# Swaps in a minibinder against Lactococcus lactis RimM

The target was ribosome maturation factor RimM from Lactococcus lactis subsp. cremoris.

Target sequence: MFEEIFTQDDEKNEQFDVGVFLRKHDNFRLYEMTDERGRLLSISVINDEAITKIVKKDDYLDYIEFYKNSLEKVNTYDPLKLRQNFDVERFNFSKLKGQLVNTLYGDEEFWDLSEVIEVNDKTITLKAVETPLFSTVNGIEKDLPLENFVTIEILSVELELLSKKLGYRTYGK

Starting binder: MAELQRAILAAIDEGDYPRLARLYSEYATAKGLRPPPRFTESQLRFVAAEVRYLATRHRRPRDQ

Co-folded model of the target and the binder:
């Protein structure tokens, strides 16, 4: 059952994600997220406290369900098998250590790509990832409170491809 | 950090590439990256496109 998930209060420019709720883990909700055409994009967590609205039924969600079902018939919903290889029941933040994640933190505007250096009980330490434009300067953000994240993208088409290119492991490996 | 990111978005929206270069260098430094001493025009166009993607990703506008 697809949901529209809102994390912003700006009524005029309100944006939302679309996903299937998988499980609650601590203060986070695990989601199987889709793009605008119902293709699987990612497995992500959304901070339950950051959610301002959830829509569970409308014509748009019916279209997304139609697209997913059609894409499954031709094996293009999840061609990288991200969902099949993700163990929802055994998810734990500590298992992110050593992989890449995309995150949206606090009131920041930009998503960030980072390597997970360490995970403690309530915090996560992230390291900046080298890009085509920038060399690294060992940029580490130590002990960021997990509760301050809006979303953490754990597994995705983007992360799978980038991890292979840059030599990082992916979730569960 | 959020204030800097909003200023970067504003520079992109206004087409103010000299300001974008300054602000994005400040942002990269704050994230622990070493920006190049000078951005080319094509690098700034790449930055503008990338920042717009990172600010939206796959989020969809609210239906009216």

Nothing was measured at the bench, and every structure and outcome below is a computed prediction.

## 1. Q5M/K31H/Q43F

In the starting binder, Q5 hydrogen-bonded to target E108 and the backbone of E109 and F110. Binder K31 formed salt bridges with target E108, D112 and E141, while binder Q43 rested on target L133.

Our model suggested that Q5M/K31H/Q43F severely hindered recognition of the target, so the start remained the running best. No reliable binding pose emerged. Methionine lacks glutamine's amide, and histidine is shorter than lysine and mostly uncharged, so lost polar contacts were a plausible cause, though no one swap could be blamed.

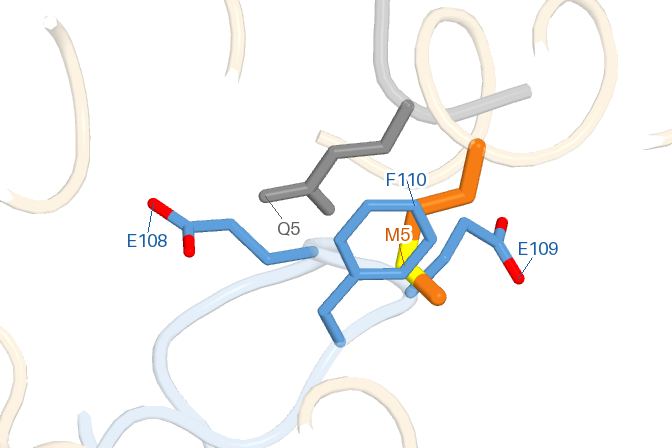
Q5M near target E108, E109 and F110, with the mutant laid onto the earlier pose (old side chain gray, new one orange, target residues blue). Dashes in these pictures mark polar contacts in a single prediction; some don't hold up in repeat predictions, and the text doesn't count them.

## 2. L33F

Binder L33, in the loop after helix 2, lay against target A128 and F134.

Our calculations indicated that L33F favored complex formation, and it became the running best. The phenylalanine kept those partners and also reached target V129, T131 and T136. The larger ring probably covered this stretch of target loop more fully than leucine could.

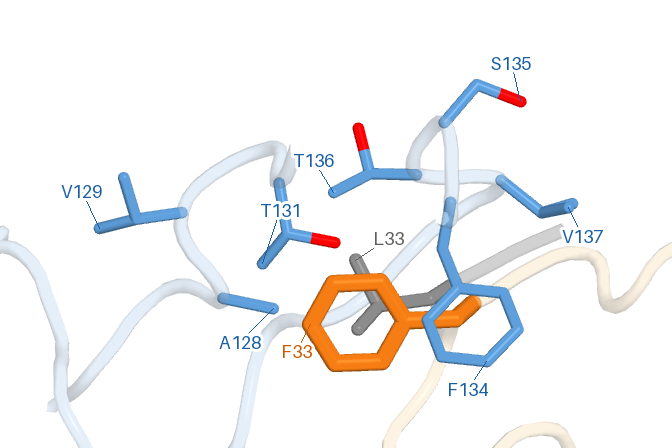
L33F among target A128, V129, T131, F134 and T136.

## 3. V51S/R60Q

Binder V51, in helix 3, touched target F110. In the binder's tail, R60 paired backbones with target F16, lay against F16, V18, D35, E36 and Y60, and hydrogen-bonded to target Y60 and the backbone of T34 and D35.

Next to the running best, this mutant was predicted to bind better, and both swaps were carried forward. S51 still touched target F110, and Q60 kept the arginine's hydrogen bonds. Binder L54 gained contact with target F110, and binder H58 a hydrogen bond to target E153, although binder R59 lost some packing. Glutamine may have satisfied the same polar groups with less bulk, but neither swap was tested alone.

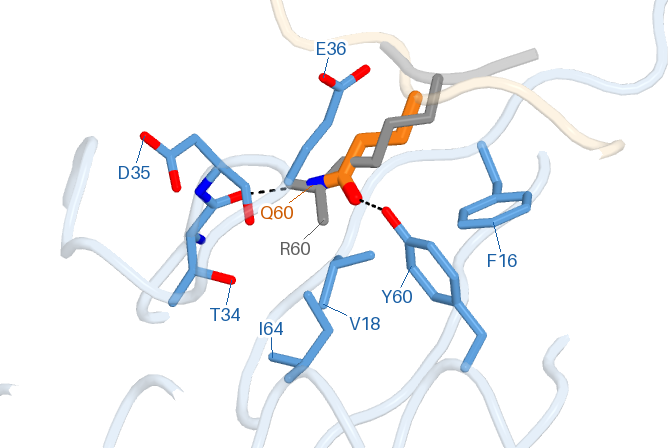
R60Q with target F16, V18, T34, D35, E36 and Y60.

## 4. S51I/L54F/A55L

These binder residues in helix 3 all touched target F110. L54 also leaned on target W111 and shared a backbone hydrogen bond with it.

Predicted binding after S51I/L54F/A55L was much weaker, and the swaps were dropped. I51 still reached target F110, but F54 had no stable contact and L55 only grazed target F110 and W111. The combined bulk likely kept the helix from seating against these aromatic residues.

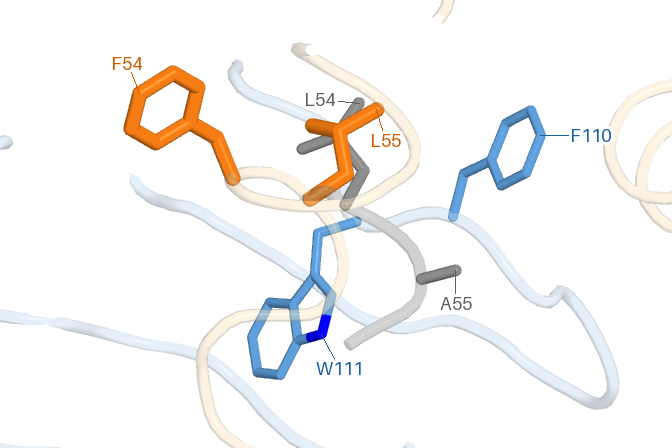
L54F and A55L beside target F110 and W111, with the old binder laid onto the new pose.

## 5. L9N/V47M

Binder L9, in helix 1, sat against target E109 and F110. Binder V47, in helix 3, only brushed target L133.

With L9N/V47M, modelled binding deteriorated sharply versus the running best, which stayed in place. M47 gained packing against target L133 and F134, but N9 hardly reached leucine's partners. Binder R6 lost its salt bridge to target E109, and binder Y24 and S51 lost contact with target F134 and F110, respectively. A polar residue beside F110 may have been costly, or the methionine may have disturbed its neighbors.

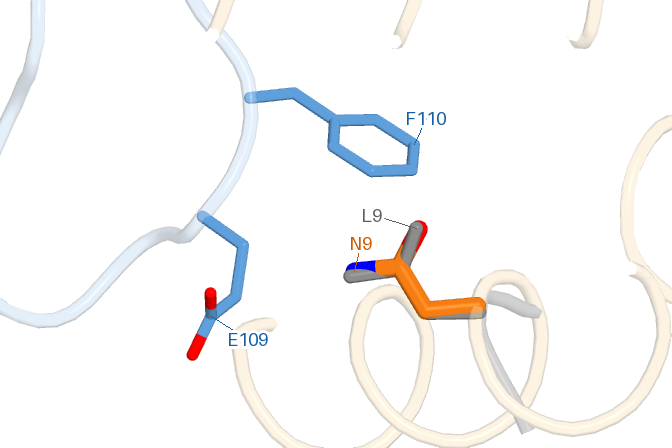
L9N next to target E109 and F110.

## 6. A28L/R34V/F46R

Binder A28, in helix 2, touched target F134, and binder F46, in helix 3, touched target L133. The binder's loop residue R34 lay on target V137 and paired backbones with S135.

Our model suggested that A28L/R34V/F46R had little effect on recognition, and the running best was retained. Each new side chain kept its packing partner, but V34 lost the backbone hydrogen bond. Binder K31 traded target E108 for E141. These positions seemed tolerant, although opposing effects could have cancelled.

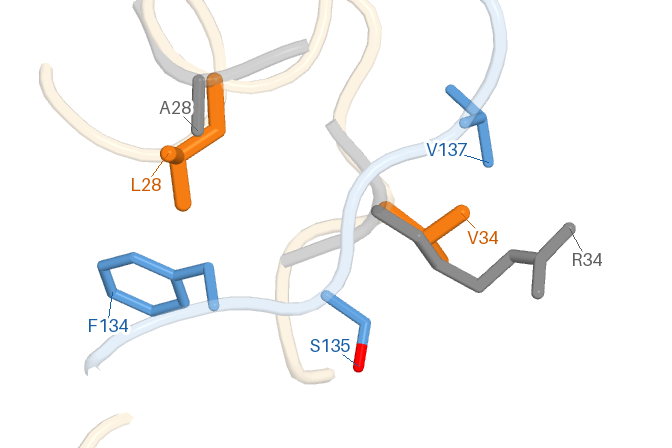
R34V and A28L with target F134, S135 and V137.

## 7. R34V/V47I/L54N

Binder R34 contacted target S135 and V137, and binder V47 skimmed target L133. Binder L54 covered target F110 and W111 and bonded to the W111 backbone.

Our calculations indicated that R34V/V47I/L54N was roughly neutral toward complex formation, and it was not kept. V34 merely grazed target F134, while I47 settled against target L133. N54 lost leucine's packing but held the backbone hydrogen bond. That bond may have mattered more than the packing, or I47 may have offset the losses.

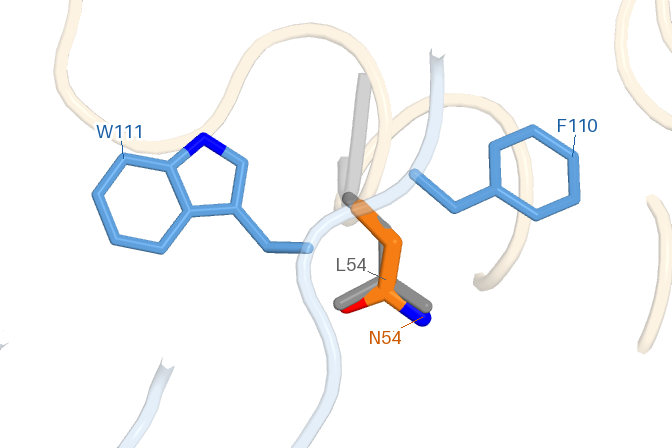
L54N beside target F110 and W111.

## 8. R34L

Binder R34, which rested on target V137 and hydrogen-bonded through its backbone to target S135, was swapped alone.

Next to the running best, R34L was predicted to bind about equally well, and arginine stayed. Leucine preserved those contacts. Elsewhere, binder Y53 gained a hydrogen bond to target E158, and binder R62 lost its backbone bond to target E14. The charge at position 34 apparently added little, as expected for a residue working through its backbone and nonpolar atoms.

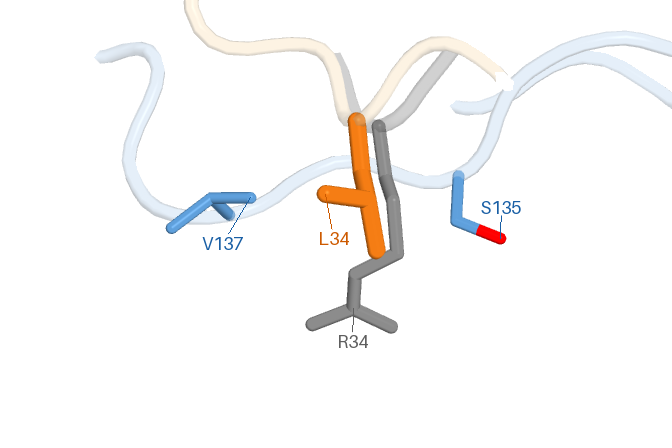
R34L with target S135 and V137.

## 9. Q5F/L54M/A55Y

Binder Q5 hydrogen-bonded to the target loop from E108 to F110. Binder L54 and A55 both touched target F110, with L54 also engaging W111.

Computed binding after Q5F/L54M/A55Y was much weaker, leaving the running best unchanged. F5 lay along the same loop without the hydrogen bonds, M54 held target W111 but lost F110, and Y55 touched target E109 and F110. Binder M1, A2 and L9 lost contact with target E108, D107 and E109, respectively. The missing amide and the added rings may together have unseated helix 1.

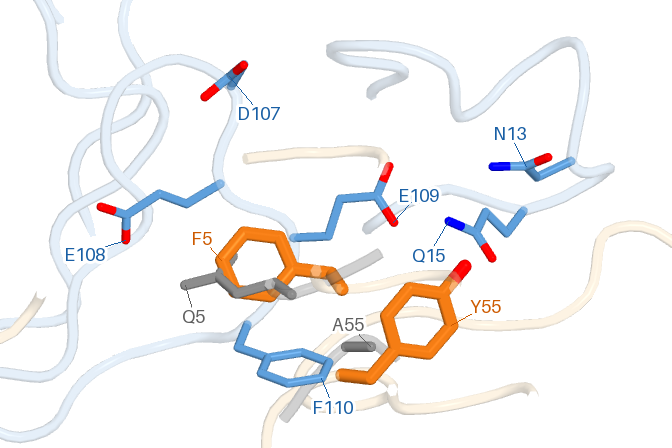
Q5F and A55Y around target D107, E108, E109 and F110.

## 10. K31N

Binder K31, at the end of helix 2, formed salt bridges with target E108 and D112.

With K31N, predicted binding deteriorated versus the running best, so lysine stayed. Asparagine lost the salt bridges and made only glancing contact with target A128 and G139. This single swap suggested that the acidic patch was better served by a long, positively charged side chain.

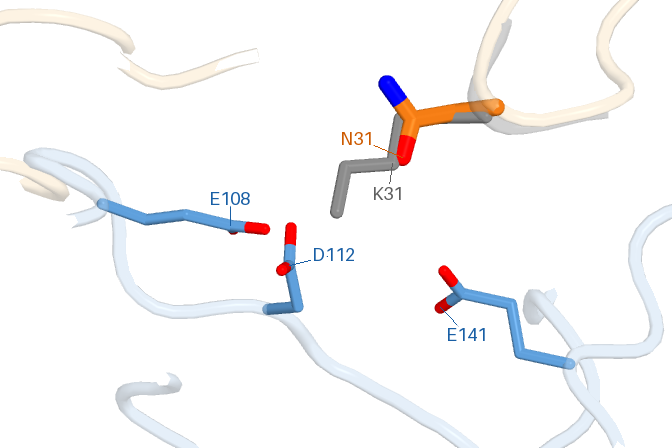
K31N near target E108, D112 and E141.

## 11. L54Y/R59H

Binder L54 lay against target F110 and W111. In the tail, binder R59 hydrogen-bonded to target T7, touched Q15 and formed a salt bridge with D17.

Our model suggested that L54Y/R59H hindered recognition, and it was set aside. Y54 lost target F110 but kept the W111 contacts and added a hydrogen bond to target E158. H59 retained only target Q15. Losing arginine's reach and charge was a likely cost, though the tyrosine could have contributed.

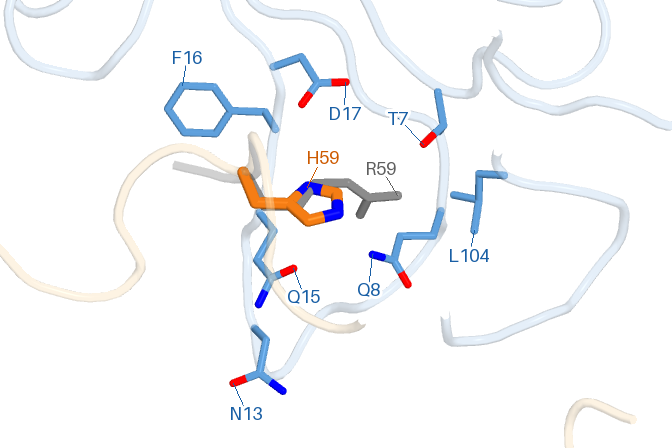
R59H with target T7, Q15, F16 and D17.

## 12. K31T/L54I/R57W

Binder K31 paired with target E108 and D112, and binder L54 with target F110 and W111. Just past helix 3, binder R57 lay across target N102 and W111 and formed salt bridges with E153 and E158.

Our calculations indicated that K31T/L54I/R57W strongly disfavored complex formation, and the running best stood. The pose was too uncertain to assign contacts. Removing positive charge from separate acidic patches was a reasonable explanation, but the isoleucine's share remained unknown.

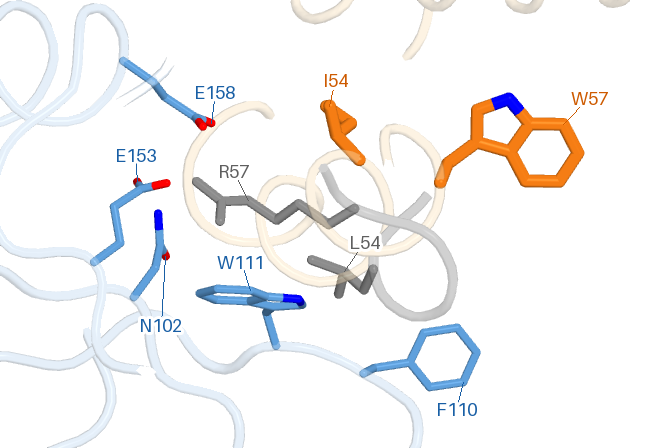
R57W and L54I with target N102, F110, W111, E153 and E158.

## 13. Y17L/F46E/R57K

Binder Y17, in helix 2, had no lasting contact with the target, and binder F46 touched target L133. Binder R57 engaged target N102, W111, E153 and E158.

Next to the running best, this mutant was predicted to bind better, and all three swaps were carried forward. L17 stayed off the interface, E46 still touched target L133, and K57 reproduced arginine's packing and salt bridges. Binder R62 lost its backbone bond to target E14. The contacts did not explain the gain.

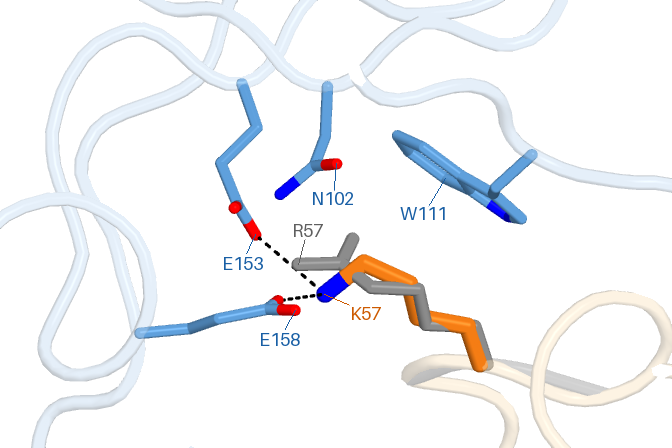
R57K among target N102, W111, E153 and E158.

## 14. H58G

Binder H58, in the tail, rested on target W111 and hydrogen-bonded to target E153.

Predicted binding after H58G was about the same, and histidine was retained. Glycine gave up those contacts and only skirted target F16 and D17. The histidine may have been dispensable because binder K57 already engaged the same partners.

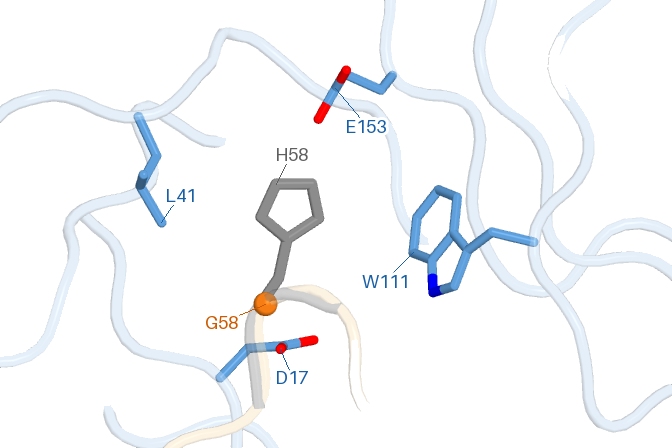
H58G with target D17, L41, W111 and E153.

## 15. P35W/Q60D

The binder's loop residue P35 lightly touched target F134. Binder Q60 nestled against target F16, V18, D35 and E36, hydrogen-bonding to target Y60 and the backbone of F16 and T34.

With P35W/Q60D, modelled binding deteriorated greatly versus the running best, and neither swap was kept. No dependable pose was found. Aspartate may have been too short for glutamine's hydrogen bonds and repelled by target D35 and E36. Replacing proline with tryptophan could also have reshaped the binder's loop.

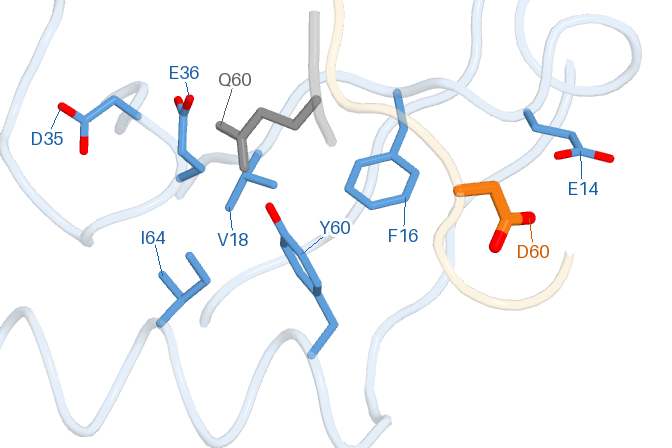
Q60D near target F16, V18, D35, E36 and Y60, with the mutant laid onto the earlier pose.

## 16. Q60K

Here binder Q60 changed alone, in its site among target F16, V18, T34, D35, E36 and Y60.

Our model suggested that Q60K greatly hindered recognition, so glutamine stayed. Lysine still touched target F16 but lost the hydrogen bonds, forming salt bridges with target E4 and D58 instead. Binder K57 also lost contact with target N102. Since arginine had occupied the original site, the likely problem was geometry rather than charge: lysine's amine could not stand in for a planar amide or guanidinium group.

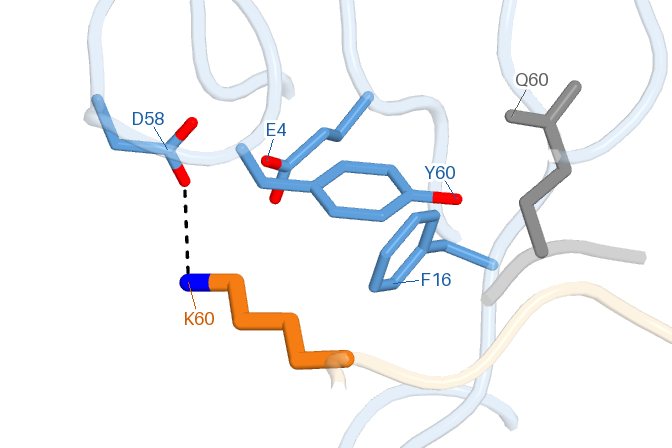
Q60K with target E4, F16, D58 and Y60, with the old binder laid onto the new pose.

## The best design and what the predictions favored

Mutant 13 was the best overall. It carried Y17L/L33F/F46E/V51S/R57K/R60Q and was predicted to bind far better than the start.

Final binder: MAELQRAILAAIDEGDLPRLARLYSEYATAKGFRPPPRFTESQLREVAAESRYLATKHRQPRDQ

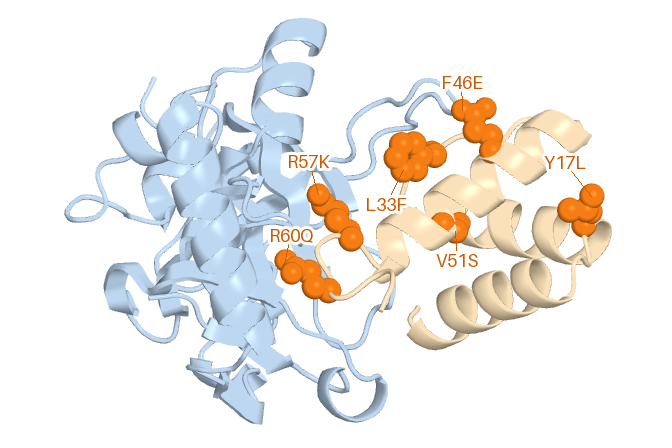
The whole final complex, with the target pale blue, the binder pale orange and the side chains that differ from the start as orange spheres.

Around target F110 and W111, the predictions favored a binder with a hydrogen-bonding glutamine at 5, nonpolar residues at 8 and 9, small residues at 51 and 55, and a backbone hydrogen bond from 54. Against the target loop around F134, they favored an aromatic ring at binder position 33, the only gain traced to a single swap.

The target's acidic patches were best matched by long, positive side chains: binder K31 against target E108 and D112, lysine or arginine at 57 against target E153 and E158, and binder R59 against target D10 and D17. Binder position 60 did best with glutamine, whose hydrogen bonds arginine could also make. Positions 34 and 58 tolerated the single swaps tried, and 46 appeared permissive in combinations.

The predictions argued most directly against asparagine at 31 and lysine at 60. With less certainty, because the swaps came in groups, they also disfavored losing the amide at 5, a polar residue at 9, added bulk across 51, 54 and 55, loss of charge at 57 or 59, and aspartate at 60.